# Minibinder replacements against a helix-turn-helix regulator

The target was a helix-turn-helix transcriptional regulator from Lactobacillaceae.

Target sequence: MDRRPAYSGLKGWMVANKVSQGKVAKILGTTANVVNKKLNGTGSDFRLSEARELHNELGTPMAYFFEISVPLKEQKEKVGE

Starting binder sequence: SLREILRRAKFLKSPYAPGFYRLVEEDVEEIRTMSTEELIWILEAYAKAVGDEEILNFVEGAKRILQ

Co-folded model of the target and the binder:
């Protein structure tokens, strides 16, 4: 279930911008179930090409596809050690 | 060259970038086809998200040349 961190920032952006998982699925040519698994870390990651397509079609900031890669480095900076 | 820029930016070699954006051959090929401007913009977004000052400094210099 918890194979990797979820795309939490992206999910928040989608809610704020009224972008459904179904809409993402249509853009990427896949199913809402596949998109759901990508977002929640129980499926494959978004490919770079998929992230760029979403950016081009929806205006999605690319940073949301990168935020899940700042686990320990940003946590250390936040802790202030 | 573009490949040298990618290598210097640590985008493909960051120990944290693979953890977030687990790059496969398809992703590497996508990066090879991106324009320099697109790559710089994406590297900036990445560097700000992860707090990589080396990449930020590189990107700032590159943007001044392009703009």
């Amino acid at each position: 279930m918890d194979r990797r961190p979820a795309y939490s920032g992206l999910k928040g952006w989608m809610v704020a911008n009224k972008v459904s998982q179904g809409k993402v699925a249509k853009i990427l040519g896949t199913t809402a179930n596949v998109v759901n698994k990508k977002l929640n870390g129980t499926g494959s990651d978004f490919r770079l090409s998929e992230a760029r397509e979403l950016h081009n079609e929806l205006g999605t900031p690319m940073a949301y596809f990168f935020e899940i890669s700042v686990p320990l480095k940003e946590q250390k900076e936040k802790v202030g050690e | 060259s573009l490949r040298e820029i990618l290598r210097r930016a640590k985008f493909l070699k960051s120990p944290y970038a693979p953890g977030f954006y687990r790059l496969v051959e398809e992703d590497v090929e996508e990066i090879r086809t991106m324009s320099t401007e697109e790559l710089i913009w994406i590297l900036e977004a990445y560097a700000k998200a992860v707090g990589d000052e080396e990449i930020l400094n590189f990107v700032e210099g590159a943007k001044r040349i392009l703009q």

All structures and binding outcomes here were computed predictions, not measurements.

## Helix 2 and the helix 3 face

Relative to the starting binder, F20L+G51D made the predicted interaction neither stronger nor weaker, so the start remained the current lead. Binder F20 had rested against target F65 and F66, while loop residue G51 had no stable partner. Leucine preserved hydrophobic character, but its placement was uncertain.

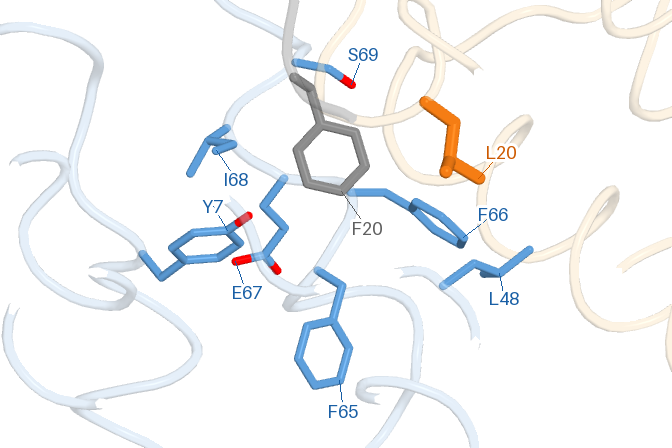
F20L overlaid on the earlier pose near target F65 and F66, with the old side chain gray, the new orange and target residues blue. These views use one predicted model apiece and draw its polar contacts as dashes; only those that persist from model to model count as bonds in the text.

With F20G+Y21V+E30H, modelled binding appeared diminished. The binder lost the F20 ring and the E30 carboxylate that had paired with target R52, and no reliable pose emerged. Glycine may also have loosened helix 2, though these effects could not be separated.

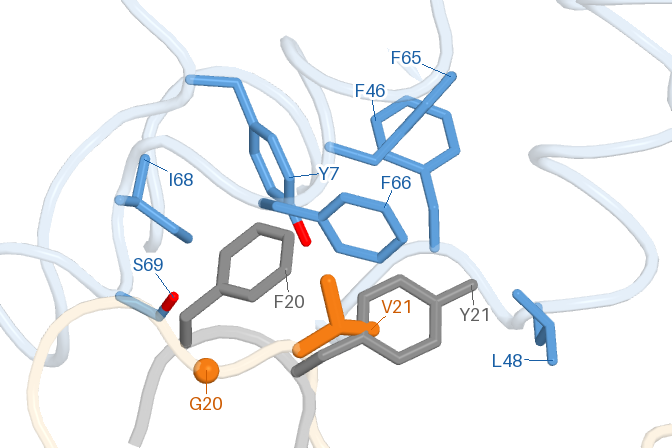
F20G and Y21V overlaid on the earlier pose near target F46, F65 and F66.

E30W+W41H weakened predicted affinity. Binder E30 had met target L48, S49 and R52, and binder W41 had covered target H55 and M62. The new arrangement was uncertain, but removing a salt bridge and shrinking a hydrophobic surface were both plausible costs.

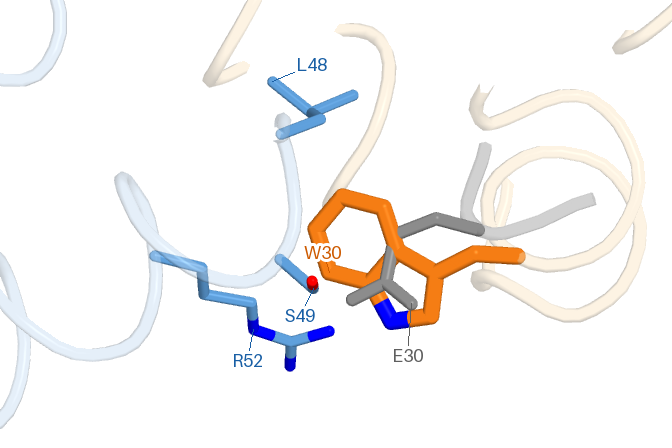
E30W beside target L48, S49 and R52.

Against the current lead, A17Y left the computed interaction about as strong and was not kept. Neither side chain engaged the target consistently. The pose shifted, and binder F20 and E30 lost their packing with target F65 and R52, respectively, at no evident cost.

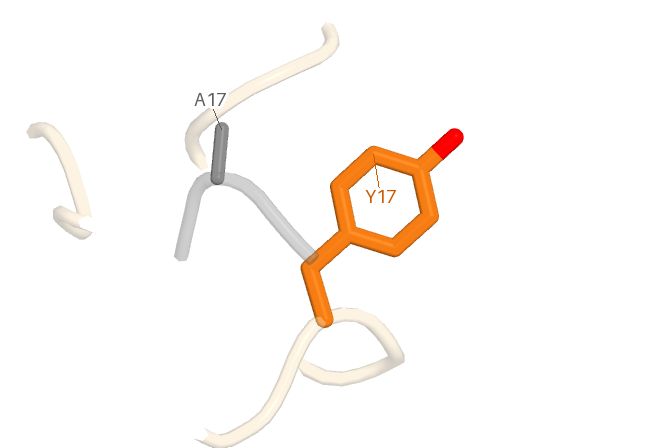
A17Y with the old binder overlaid on the new pose and no target residue close enough to draw.

In the presence of A45F, predicted binding appeared diminished. Binder A45, on helix 3, had sat against target F66. A phenyl ring probably needed more room than that site offered, although the design could not be placed reliably.

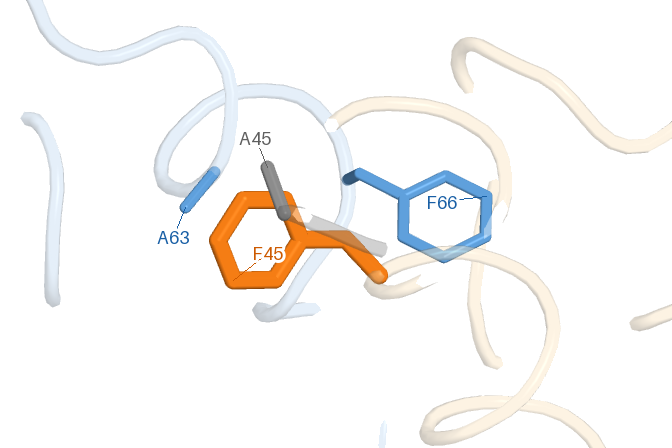
A45F beside target A63 and F66.

Y16K+E26Q+I31E left expected affinity as it was and was set aside. Binder Y16 had grazed target L72 and K73, E26 had brushed target R47, and I31 had leaned on target L48. The new pose was doubtful, and the contacts did not explain why a charge at hydrophobic position 31 was tolerated.

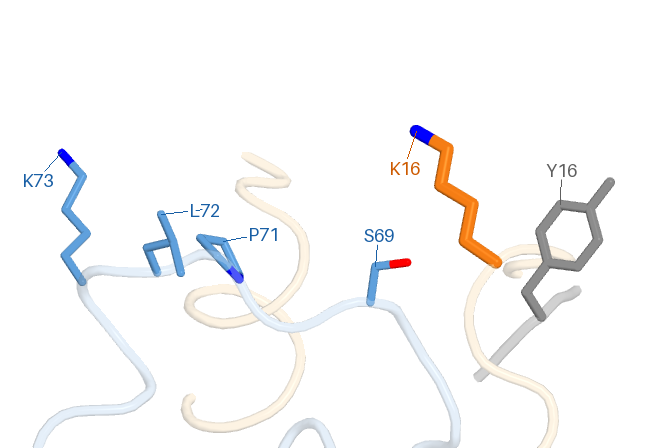
Y16K near target S69, P71, L72 and K73.

Relative to the current lead, E26K+E38P made the modelled interaction weaker. No dependable pose emerged. Possible causes included lysine repelling target R47, loss of binder E38's salt bridge to target R52, and proline disturbing helix 3.

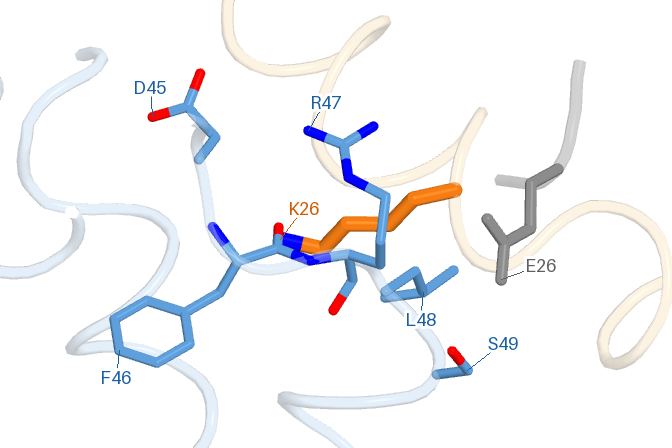
E26K overlaid on the earlier pose near target D45, R47 and L48.

With F20I+V24D+A45W, computed binding appeared diminished. Binder F20 and A45 had both met target F66, and V24 had lain against target R47. The new geometry was unresolved; crowding at position 45 would agree with A45F, but the other replacements may have contributed.

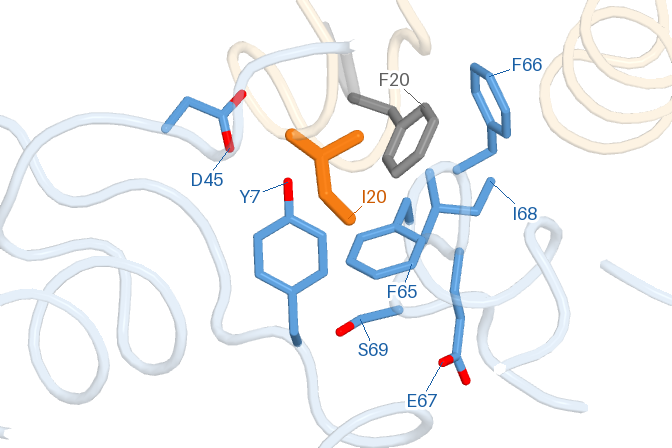
F20I near target Y7, F65 and F66.

Y16W left predicted affinity essentially as it was. The larger ring settled against target V70 in a shifted pose, and binder E30 gained a hydrogen bond to the target S49 backbone. Binder F20 parted from target F65, perhaps offsetting those gains, and the replacement was not kept.

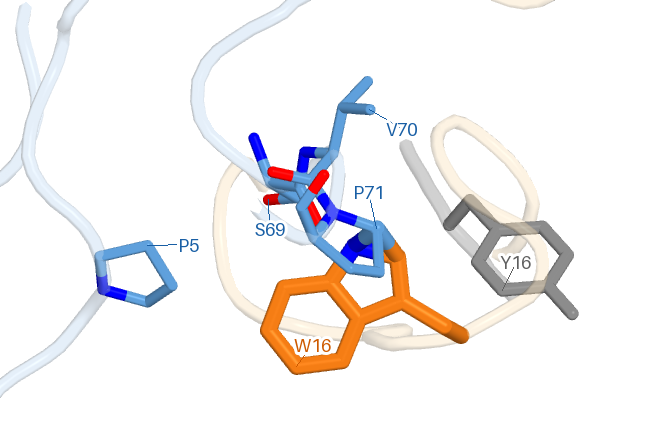
Y16W near target S69, V70 and P71, with the old binder overlaid on the new pose.

Compared with the current lead, A17Q+F20W made the expected interaction neither stronger nor weaker and was dropped. The binder shifted, leaving neither new side chain with a lasting partner. This suggested that binder F20's contacts with target F65 and F66 were dispensable.

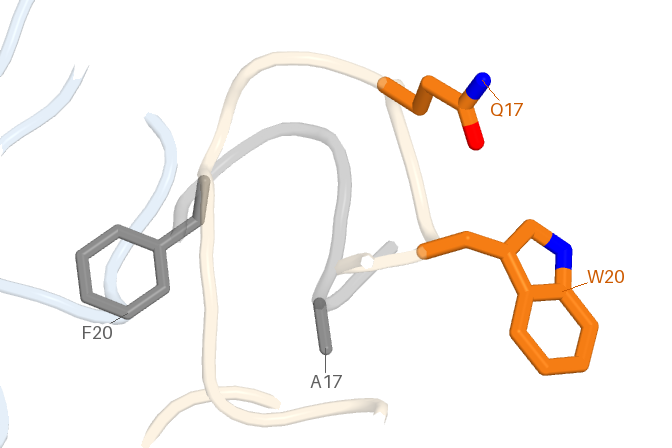
F20W and A17Q with the old binder overlaid on the new pose and no target residue within drawing range.

In the presence of Y21W, modelled binding appeared diminished. Binder Y21 had no persistent target contact, and the new design's placement was uncertain, so the contacts did not explain the loss.

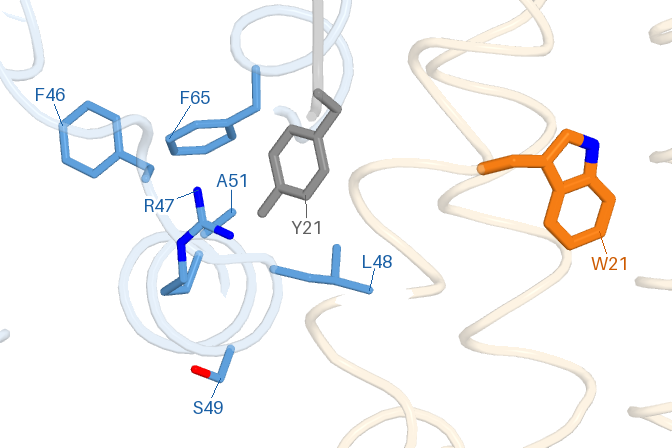
Y21W overlaid on the earlier pose near target F46, R47 and L48.

## Around target L48 and F66

D27M+G51N greatly improved predicted affinity, and this design became the current lead. Binder D27 had formed a salt bridge with target R47 and a hydrogen bond to the target L48 backbone. M27 instead lay against target L48, while N51 found no regular partner.

The pose shifted: binder F20 left target F65 and F66, L23 met target L48 and F66, and E26 took over the backbone hydrogen bond. Binder R22 also escaped the like charge of target R4. A better hydrophobic fit around target L48 may have favored this arrangement, but neither replacement was tested alone.

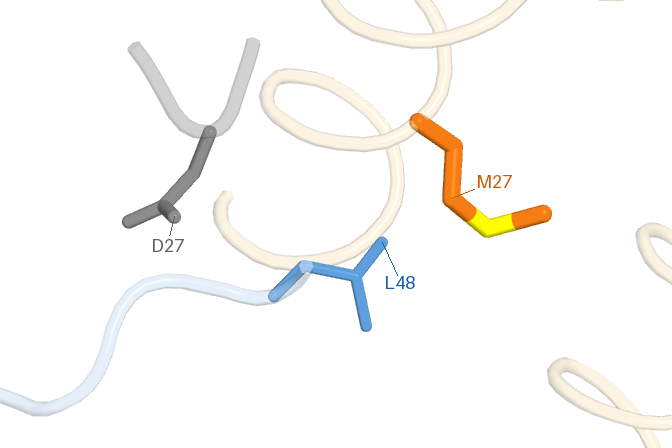
D27M beside target L48, with the old binder overlaid on the new pose.

Relative to this new lead, Y46L made the computed interaction far weaker. Binder Y46 had rested against target F66 and S69, and the leucine design lacked a reliable pose. A smaller, branched side chain probably could not replace the ring's broad surface.

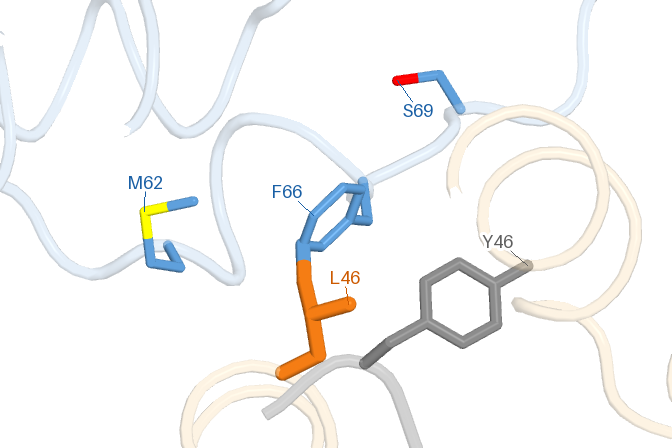
Y46L near target M62, F66 and S69.

With R22W+A45V+Y46F, predicted binding appeared enhanced, and all three replacements were carried forward. Binder A45 had only skimmed target M62 and F66, whereas V45 nestled against both and target A63. F46 kept the tyrosine's contacts, and W22 lightly met target F46 and L48 where arginine had lacked a partner.

Target R47 exchanged its salt bridge with binder E29 for one with E26, while binder M27 and A49 lost their packing with target L48 and A63, respectively. Valine plausibly filled a space too small for the aromatics tried earlier, though its contribution was not isolated.

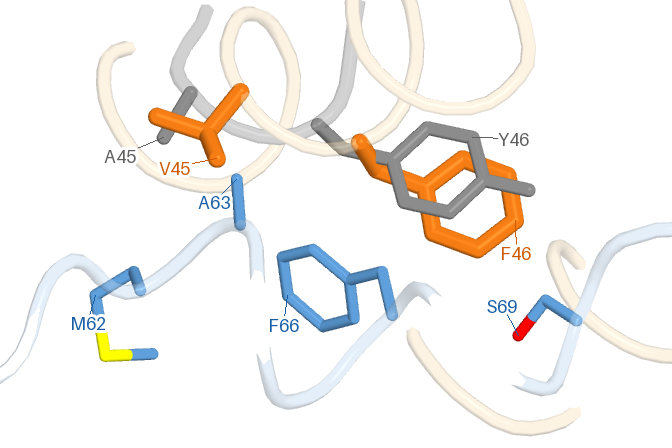
Y46F and A45V beside target M62, A63, F66 and S69.

## Around target R52, H55 and M62

M34I+W41E+F46Y sharply weakened expected affinity. Binder M34 had contacted target L48 and R52, and W41 had covered target H55 and M62. The new pose was uncertain. Because tyrosine had served at position 46 in earlier leads, branching at 34 or charge at 41 seemed the likelier cause.

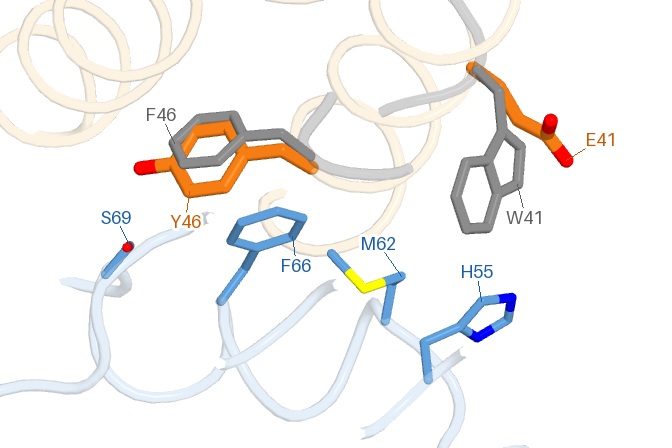
F46Y and W41E overlaid on the earlier pose near target H55, M62 and F66.

Against the current lead, E30L+T33W+F46V made the modelled interaction far weaker. Binder E30 and T33 had held target R52 through a salt bridge and hydrogen bonds, a role ill suited to hydrophobic side chains. Valine also removed the ring facing target F66, echoing Y46L. No trustworthy pose emerged, and any of these changes could have mattered.

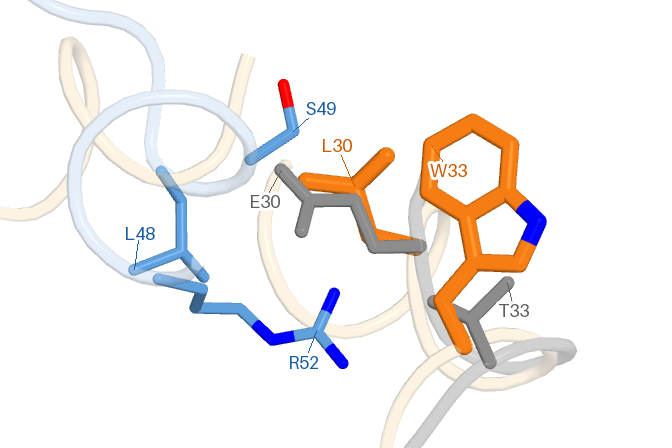
E30L and T33W overlaid on the earlier pose near target L48, S49 and R52.

In the presence of L23W+W41S+I42W, computed binding appeared greatly diminished. Binder L23 and I42 had both fitted against target L48 and F66. Tryptophans may have overfilled that space while serine uncovered target H55 and M62, but the geometry remained unsettled.

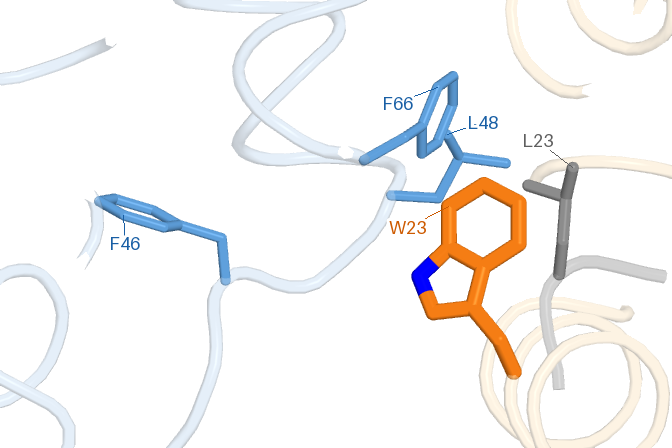
L23W overlaid on the earlier pose near target F46, L48 and F66.

M34D alone severely weakened predicted affinity. This methionine, in the loop between the binder's helices 2 and 3, had lain against target L48 and R52. Aspartate gave no dependable pose, suggesting that the site needed nonpolar reach more than another acid near the arginine.

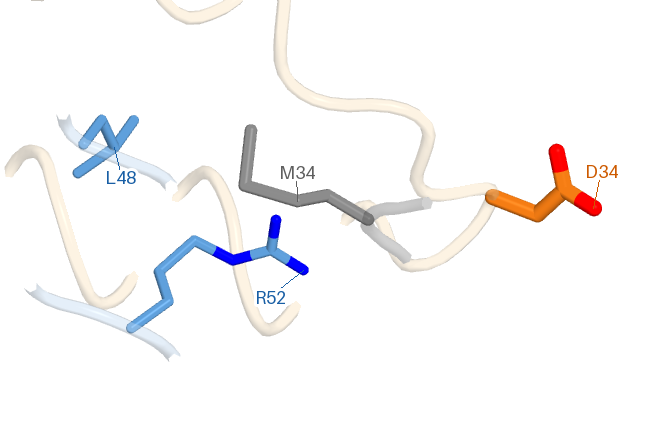
M34D overlaid on the earlier pose beside target L48 and R52.

## Along target S69 to E74

Relative to the current lead, Y16A made the predicted interaction stronger and was kept. Binder Y16 had lain along target S69, V70 and P71 and hydrogen-bonded to target E74. Alanine only brushed target S69, but binder V50 gained contact with target S69 and V70. Removing the ring perhaps let this stretch settle against helix 3; lysine and tryptophan, tried on the starting binder without benefit, were both long enough to occupy that room.

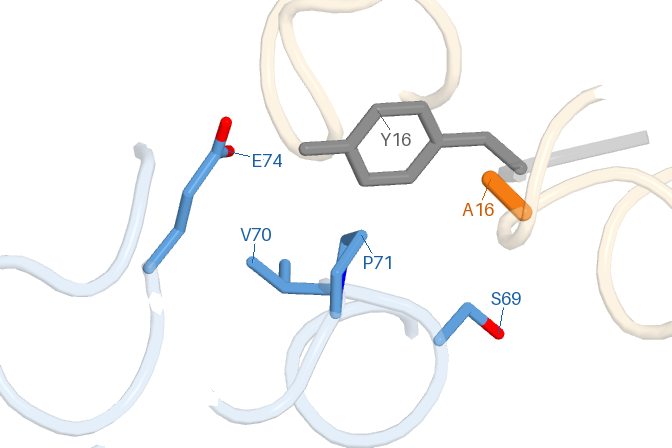
Y16A near target S69, V70, P71 and E74.

## The whole interface

The best design carried Y16A+R22W+D27M+A45V+Y46F+G51N. It was predicted to bind far better than the start, with a confidently modelled interface.

Final binder sequence: SLREILRRAKFLKSPAAPGFYWLVEEMVEEIRTMSTEELIWILEVFAKAVNDEEILNFVEGAKRILQ

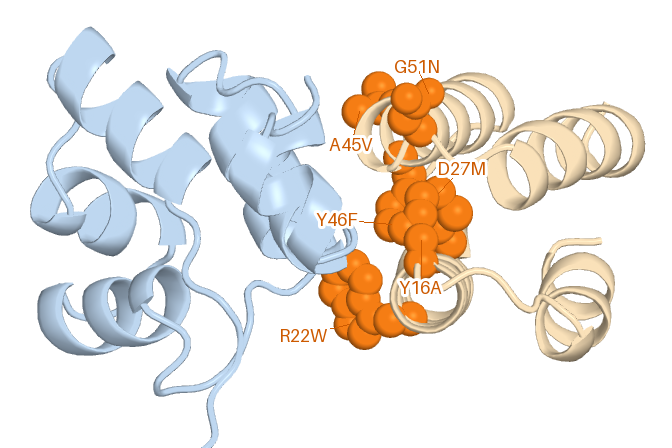
The final complex, with the target pale blue, the binder pale orange and side chains differing from the start as orange spheres.

The predictions favored a closely fitted hydrophobic center over target L48, M62 and F66. On the binder, that meant medium aliphatic side chains at L23 and I42, a flexible nonpolar M34, a compact V45 and an aromatic ring at 46, with W41 covering target H55 and M62.

Around that center, they favored polar partners for the target's arginines: binder E26 for R47, and binder E30, T33 and E38 for R52. Binder E26 and E30 also hydrogen-bonded to the target backbone at L48 and S49. Along target S69 to P71, the preferred binder had a small residue at 16, with P15 and V50 supplying contact.

The changes most clearly disfavored, each tested alone, were leucine at binder position 46, aspartate at 34 and, in the starting binder, phenylalanine at 45 or tryptophan at 21. Combined replacements also argued, less directly, against shrinking W41, enlarging L23 and I42, or removing the polar partners of target R52.